# Design review of a minibinder against a bacterial biotin attachment protein

The target was a biotin attachment protein from bacteria, possibly a single domain of it.

Target sequence: MATEFTMPKLGHLMEEGTVVSWEKDIGETIEKGEILLEIEMDKATMEVESSVSGTVMEILVQEGEVVPVGAPLAIIE

Starting binder sequence: SEEEEAERLNELKRMIFPRYKVLKKRLRREPTREALEEVIEELAEAIEEIVEEEGATEEEREDLVDLFESFKEMFRKEVQ

Co-folded model of the target and the binder:
């Protein structure tokens, strides 16, 4: 079963964030609680943990892109 | 316009991200206090080069300093 990993709401007033760095490439595995990517919002850089374990099948957003909360970022299977 | 100014700032930030990523990986490989100091200095130098080459405004420089401080905190986490 494939899971869409979406941009989380990390701040009360957060509407969007910028992807700074992906910590995993397509084909690599990720464990629940491992850092999947870093984002930048409102002058802060934040680590985003994966909520699932699996293999990164797709990266839907490139580093440097600004995306809204809830936007799909990756497909993990 | 404000939209053009925001996009311009994002362009400057996007020039920094690749260097930050390379430096973070290097620090992760050998997380010493000496390596921490080195990556902080190299990131600062890279940002200053971008500021000069792109002609960053005072406001843009202030925003880039905030980004730099945030990246320094990320580096410090690698050494803990």
């Amino acid at each position: 079963m494939a899971t869409e990993f979406t941009m989380p709401k990390l701040g009360h007033l957060m509407e969007e964030g910028t992807v700074v760095s992906w910590e995993k490439d397509i084909g690599e595995t990720i464990e629940k609680g491992e850092i999947l990517l870093e984002i930048e919002m409102d002058k802060a850089t934040m680590e985003v943990e994966s909520s699932v374990s699996g293999t990164v099948m797709e990266i839907l957003v490139q580093e440097g892109e600004v995306v809204p909360v809830g936007a799909p970022l990756a497909i993990i299977e | 316009s404000e939209e053009e100014e925001a996009e311009r700032l994002n362009e400057l930030k996007r020039m920094i991200f690749p260097r930050y990523k390379v430096l973070k990986k290097r620090l992760r490989r050998e997380p010493t206090r000496e390596a921490l100091e080195e990556v902080i200095e190299e990131l600062a130098e890279a940002i200053e080069e971008i500021v000069e080459e792109e002609g960053a405004t005072e406001e843009e420089r202030e925003d880039l300093v905030d980004l730099f401080e945030s990246f320094k905190e990320m580096f410090r986490k690698e050494v803990q």

All structures and effects on binding described here were predicted by computation rather than measured.

Round 1. The starting design, the first parent, had Arg28 changed to Lys in helix 1 and Lys77 to Tyr in helix 3. The old residues formed salt bridges with target Glu23 and Glu47, respectively. Swapping in the pair was predicted to leave a far weaker binder, and the parent stayed. The variant could not be placed reliably on the target, so no contacts explained the loss, and neither change could be blamed alone.

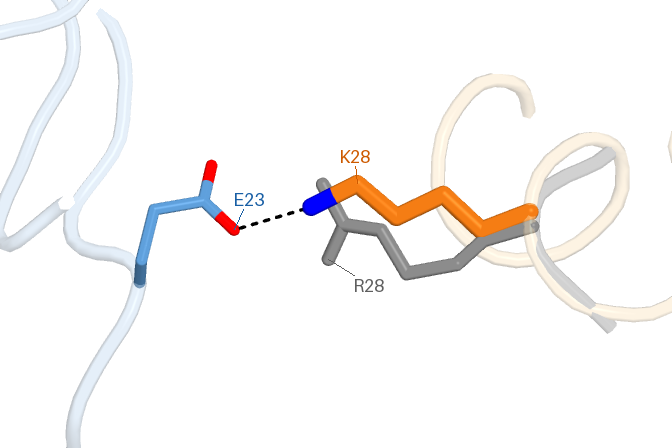
Binder Arg28 to Lys beside target Glu23, with the old side chain in gray, the new one in orange and the target in blue. In every panel, a dashed line is a polar contact in that particular model; only those that persist from model to model count as bonds in the text.

Round 2. In binder helix 3, Asp66 was changed to His and Leu67 to Glu. Asp66 had rested against target Lys43 in a salt bridge, while Leu67 only grazed target Glu40 and Thr45. Predicted binding under these changes was impaired, and both were dropped. His66 still lay against Lys43 but made no salt bridge, Glu67 sat near the like charge of Glu40, and binder Phe71 lost contact with Thr45. Lost attraction and added repulsion may both have contributed.

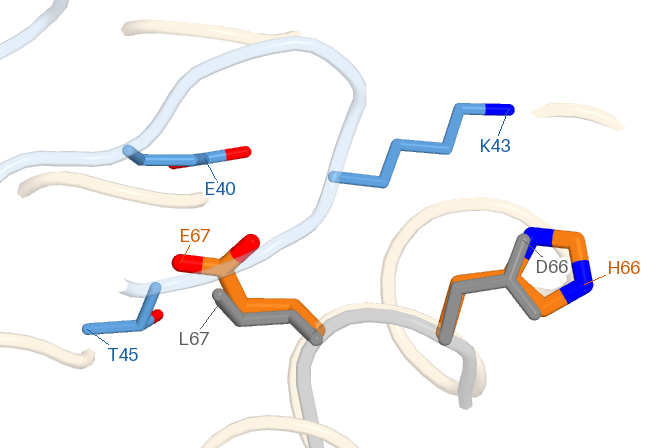
Binder Asp66 to His and Leu67 to Glu, with target Glu40, Lys43 and Thr45.

Round 3. Binder Lys21, in helix 1, was changed to Phe. The lysine had hydrogen-bonded to the backbone of target Trp22 and lain against target Glu63, pairing with its charge. When the change was introduced into the parent, modelled binding was greatly weakened, so Lys21 stayed. No dependable bound structure emerged. A phenyl ring can supply neither the charge nor the hydrogen bond, which probably made it a poor substitute.

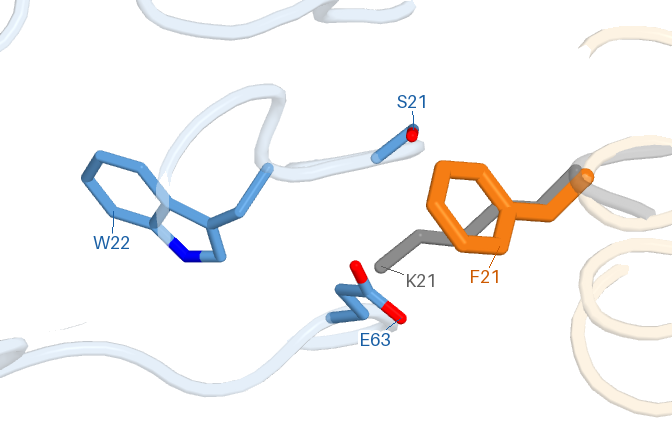
Binder Lys21 to Phe, laid onto the parent's pose, with target Ser21, Trp22 and Glu63.

Round 4. In binder helix 1, Leu12 was changed to Arg and Phe17 to Gln. Leu12 had no consistent contact with the target, whereas Phe17 covered target Thr18, Val20 and Gly64. With both changes in the parent, predicted binding declined sharply, and they were discarded. The variant's position on the target was uncertain. Replacing a large nonpolar ring with a polar amide was the likelier cause, although an effect of Arg12 could not be excluded.

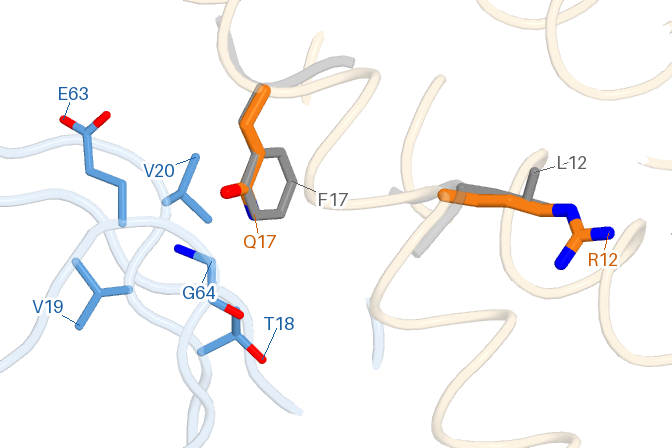
Binder Phe17 to Gln and Leu12 to Arg, with target Thr18, Val20, Gly64 and their neighbors.

Round 5. Binder Arg28, the salt-bridge partner of target Glu23, was changed to Asp. In this variant, the computed association with the target was far weaker than in the parent, which was retained. There was no trustworthy complex to inspect, but the charge reversal presumably replaced an attraction to Glu23 with a repulsion.

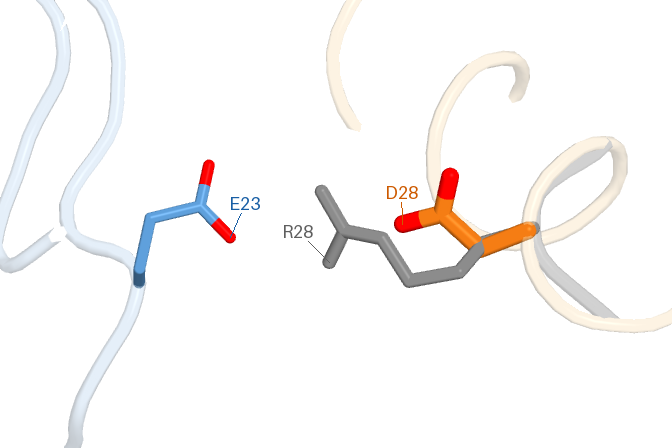
Binder Arg28 to Asp, laid onto the parent's pose, with target Glu23.

Round 6. Binder Tyr20, in helix 1, was changed to Phe. The tyrosine had lain against target Val20 and Glu38 and hydrogen-bonded to the latter. Swapping in Phe was predicted to give a weaker binder, and Tyr20 stayed. The ring still met Val20 but no longer engaged Glu38, which binder Met74 now touched. Since Phe lacks only the hydroxyl, that group's hydrogen bond appeared to be worth more than the new contact.

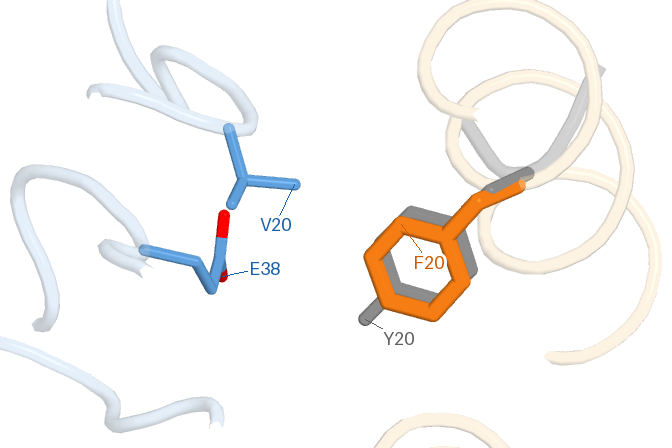
Binder Tyr20 to Phe, with target Val20 and Glu38.

Round 7. Binder Asn10, a helix 1 residue that only brushed target Val66, was changed to Leu. Predicted binding under this change was improved, and the variant became the parent. Leu10 settled against Val66, and binder Met74 picked up a contact with target Glu38. A nonpolar side chain probably suited the valine better than an amide did, extending the hydrophobic contact along the helix.

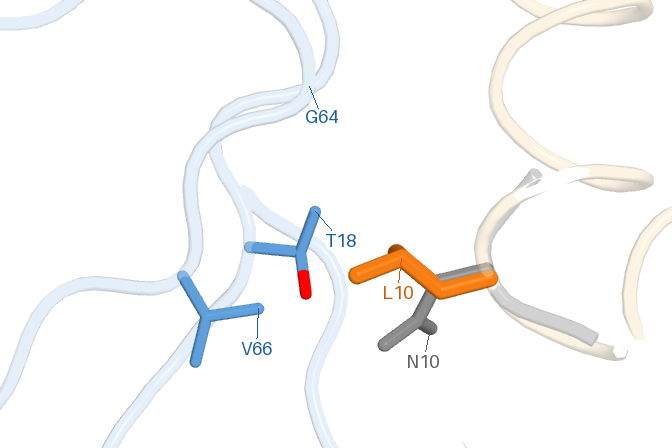
Binder Asn10 to Leu, with target Thr18, Gly64 and Val66.

Round 8. Binder Phe17 was changed to Val and Phe71 to Leu. The rings had met target Val20 from helices 1 and 3, with Phe17 also touching target Thr18 and Gly64, and Phe71 target Thr45. When the pair entered the parent, computed binding was severely weakened, and neither change was kept. No reliable binding arrangement was found. Shrinking both side chains may have left Val20 poorly covered, but their separate effects were unresolved.

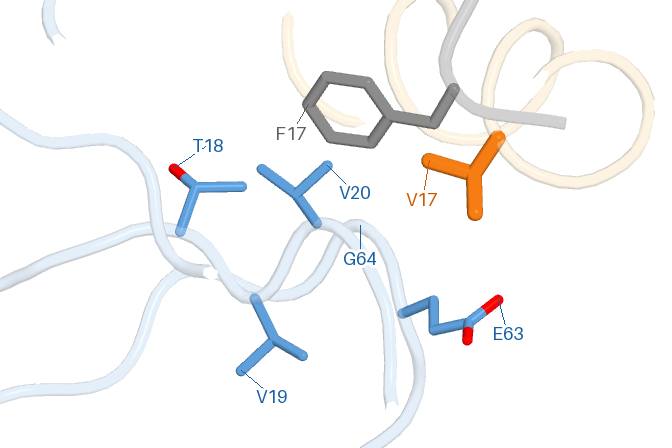
Binder Phe17 to Val, with target Thr18, Val19, Val20, Glu63 and Gly64.

Round 9. Binder Lys21 was changed to Leu and Asp63 to Asn. Lys21 had leaned on target Glu63 in a salt bridge, while Asp63, in helix 3, scarcely reached target Lys43. Once these changes were made in the parent, predicted binding declined steeply, and both were set aside. The bound position was again unclear. Together with round 3, this suggested that a hydrophobic residue could not replace the charge at position 21, though Asn63 may have contributed.

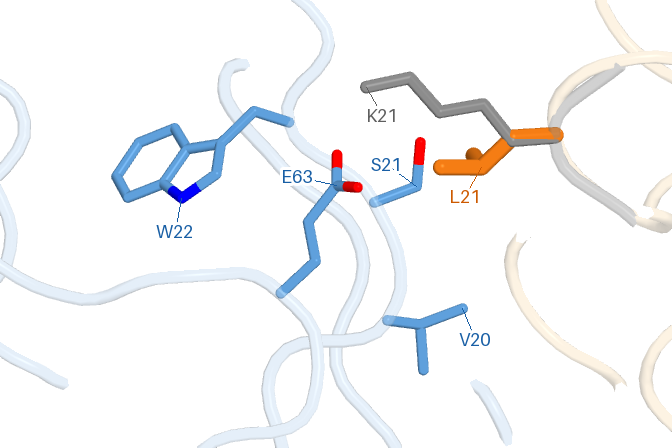
Binder Lys21 to Leu, laid onto the parent's pose, with target Val20, Ser21, Trp22 and Glu63.

Round 10. Binder Lys24, in helix 1, was changed to Glu. The lysine had formed salt bridges with target Glu23 and Glu38 and a hydrogen bond with target Ser21. In the variant, the modelled hold on the target was much weaker than in the parent, so Lys24 remained. No credible complex was obtained. A carboxylate placed between those glutamates would probably have been repelled by both.

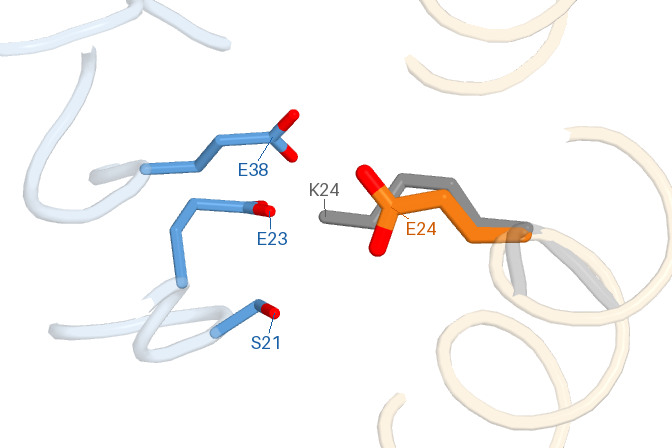
Binder Lys24 to Glu, laid onto the parent's pose, with target Ser21, Glu23 and Glu38.

Round 11. Binder Arg28 was changed to Lys and Phe71 to Leu. Arg28 had paired with target Glu23, and Phe71 had rested on target Val20 and Thr45. Swapping in both was predicted to make a far weaker binder, and the parent stood. Lys28 kept the salt bridge, while Leu71 kept Thr45 but lost Val20. These modest differences did not explain so large a drop. Each change had appeared in an earlier unfavorable pair, but neither was tested alone.

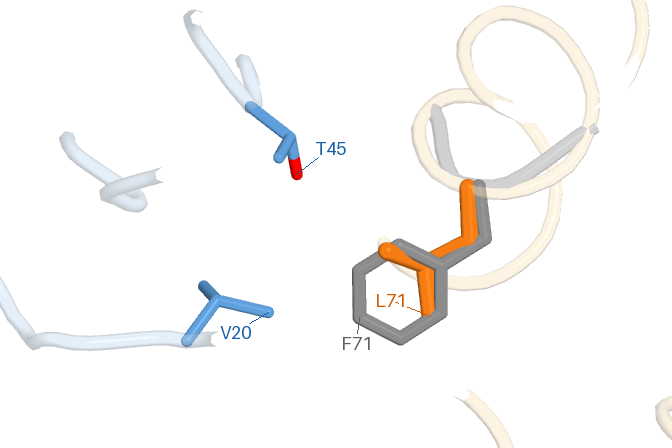
Binder Phe71 to Leu, with target Val20 and Thr45.

Round 12. Binder Lys77, which formed a salt bridge with target Glu47, was changed to Arg. Predicted binding under this change was roughly preserved, and the parent was not replaced. Arg77 made only glancing contact with Glu47, while target Glu38 gained packing from binder Lys24 and lost it from binder Met74. The salt bridge from position 77 therefore seemed to contribute little, unless the other shifts offset its loss.

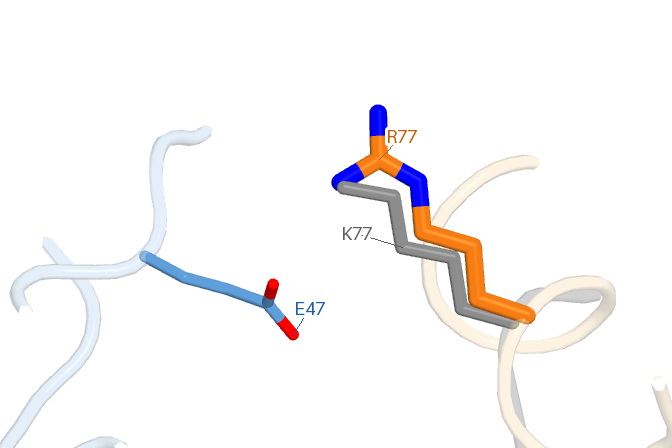
Binder Lys77 to Arg, with target Glu47.

Round 13. Binder Glu78, in helix 3, was changed to Lys. It had no persistent target contact in the parent, although in the starting design it had sat near the like charge of target Glu47. When the change was introduced, computed binding was improved, and this variant became the parent. Lys78 took over the salt bridge to Glu47 from binder Lys77. Binder Lys21 also regained its hydrogen bond to the target Trp22 backbone, and binder Lys24 settled against target Glu38. The gain plausibly came from exchanging a negative charge for a positive one beside an acidic patch.

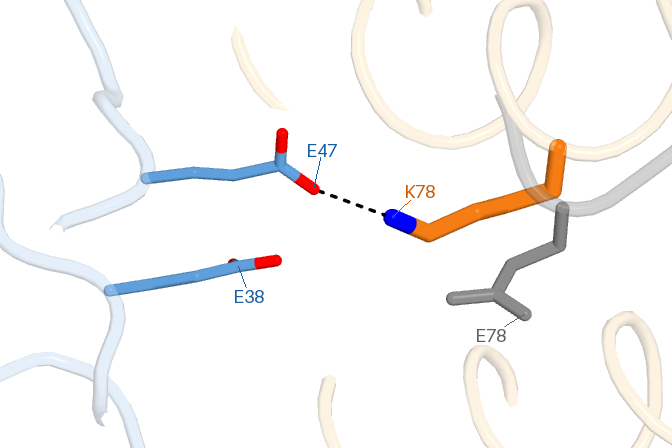
Binder Glu78 to Lys, with target Glu38 and Glu47.

Round 14. Binder Met74, a helix 3 residue lying against target Thr45 and Glu47, was changed to Lys. With this change in the parent, predicted binding held about steady, and it was not adopted. Lys74 still touched Glu47 and hydrogen-bonded to the Thr45 backbone. Binder Asp63 and Ser70 gained contacts with target Lys43 and Ala44, respectively. In binder helix 1, however, Phe17 left target Gly64, Lys21 lost its bond to target Trp22, and Lys24 lost its packing against target Glu38. Gains on one helix apparently balanced losses on the other.

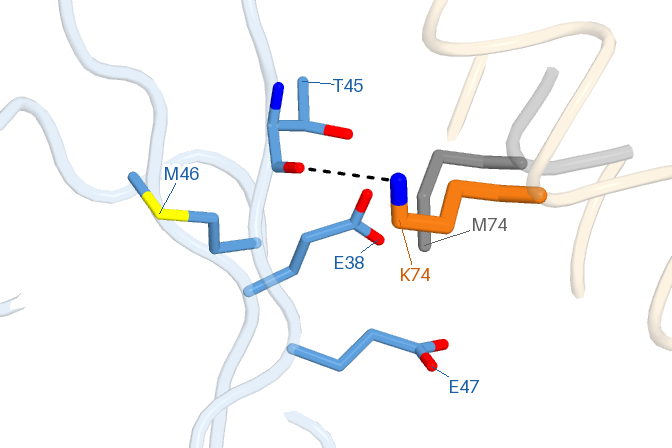
Binder Met74 to Lys, with target Glu38, Thr45, Met46 and Glu47.

Round 15. Binder Phe71 was changed to Met, together with Met74 to Lys. Phe71 had touched target Val20 and Thr45, and Met74 target Thr45 and Glu47. In this variant, the predicted association was stronger than in the parent, and both changes were carried forward. Met71 touched only Thr45, while Lys74 lay against Glu47 and hydrogen-bonded to both the backbone and side chain of Thr45. The shifts elsewhere in round 14 recurred, and binder Phe17 additionally reached target Glu40. Because Lys74 alone had been neutral, Met71 made the difference in that setting, perhaps because its flexible chain let the lysine fit more closely. Met71 was not tried without Lys74.

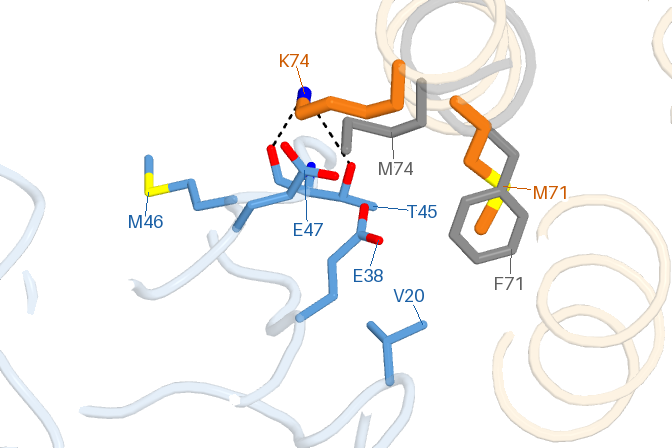
Binder Met74 to Lys and Phe71 to Met, with target Val20, Glu38, Thr45, Met46 and Glu47.

Round 16. Binder Phe17 was changed to Tyr and Glu54 to Met. Phe17 had covered target Thr18, Val20 and Glu40, while Glu54, in helix 2, had no regular target contact. Swapping in the pair was predicted to yield a weaker binder, and the parent was kept. Tyr17 retained Thr18 and Val20, reached target Gly64, and traded packing against Glu40 for a hydrogen bond to it. Binder Leu67 now touched Glu40, and Met54 remained outside the interface. Stripping water from the hydroxyl may have cost more than its bond returned, but the contacts did not settle this, and Met54 could have acted indirectly.

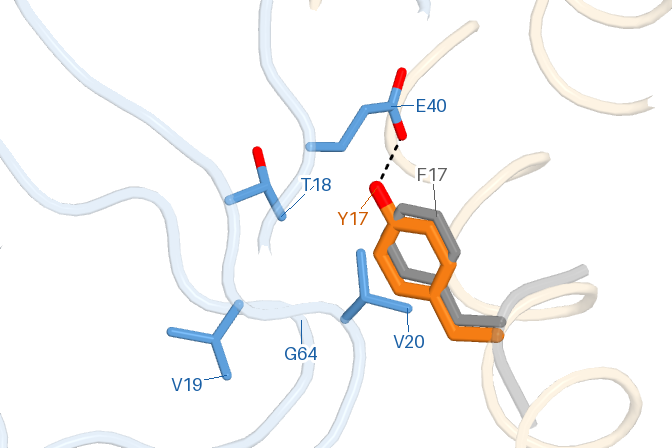
Binder Phe17 to Tyr, with target Thr18, Val19, Val20, Glu40 and Gly64.

The best design was the round 15 variant, which carried Asn10 to Leu, Phe71 to Met, Met74 to Lys and Glu78 to Lys. It was predicted to bind far better than the starting design, and its interface was modelled with confidence.

Final binder sequence: SEEEEAERLLELKRMIFPRYKVLKKRLRREPTREALEEVIEELAEAIEEIVEEEGATEEEREDLVDLFESMKEKFRKKVQ

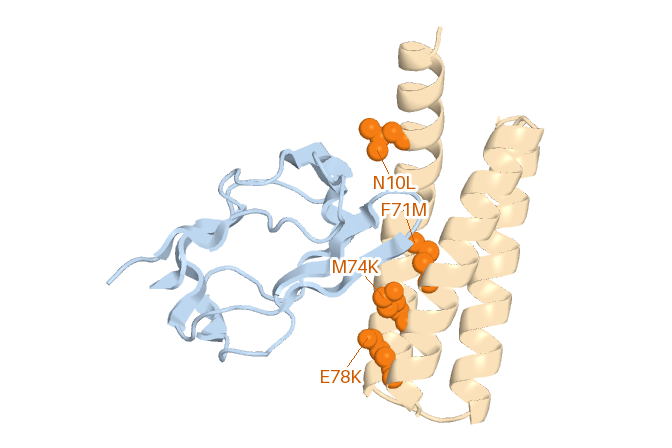
The whole final complex, with the target in pale blue, the binder in pale orange and the side chains that differ from the start as orange spheres.

Overall, the predictions favored a binder that laid helices 1 and 3 against the target's strands, covering nonpolar side chains and meeting the surrounding glutamates with positive charge. On helix 1, they favored Leu10 against target Val66, the plain aromatic ring of Phe17 over target Thr18 and Val20, and Tyr20 with its hydroxyl bonded to target Glu38. They also favored keeping binder Lys21, Lys24 and Arg28 opposite the acidic surface formed by target Glu63, Glu38 and Glu23. Binder Lys13 and Arg14 engaged target Glu40 and Gly64, respectively, but were never varied.

On helix 3, the predictions favored flexible Met71 combined with Lys74 at target Thr45, where the unvaried binder Ser70 also hydrogen-bonded, and a positive residue at position 78 for target Glu47. Target Lys43 was the exception to the acidic surroundings and was met by binder Asp63 and Asp66. The clearest things to avoid, judging from single changes, were an acidic residue at binder position 24 or 28, Phe at 21, and loss of the hydroxyl at 20. Paired changes also cautioned, less directly, against replacing binder Phe17, putting Leu at 21 or 71 or Lys at 28, and removing Asp66 while adding a negative charge at 67.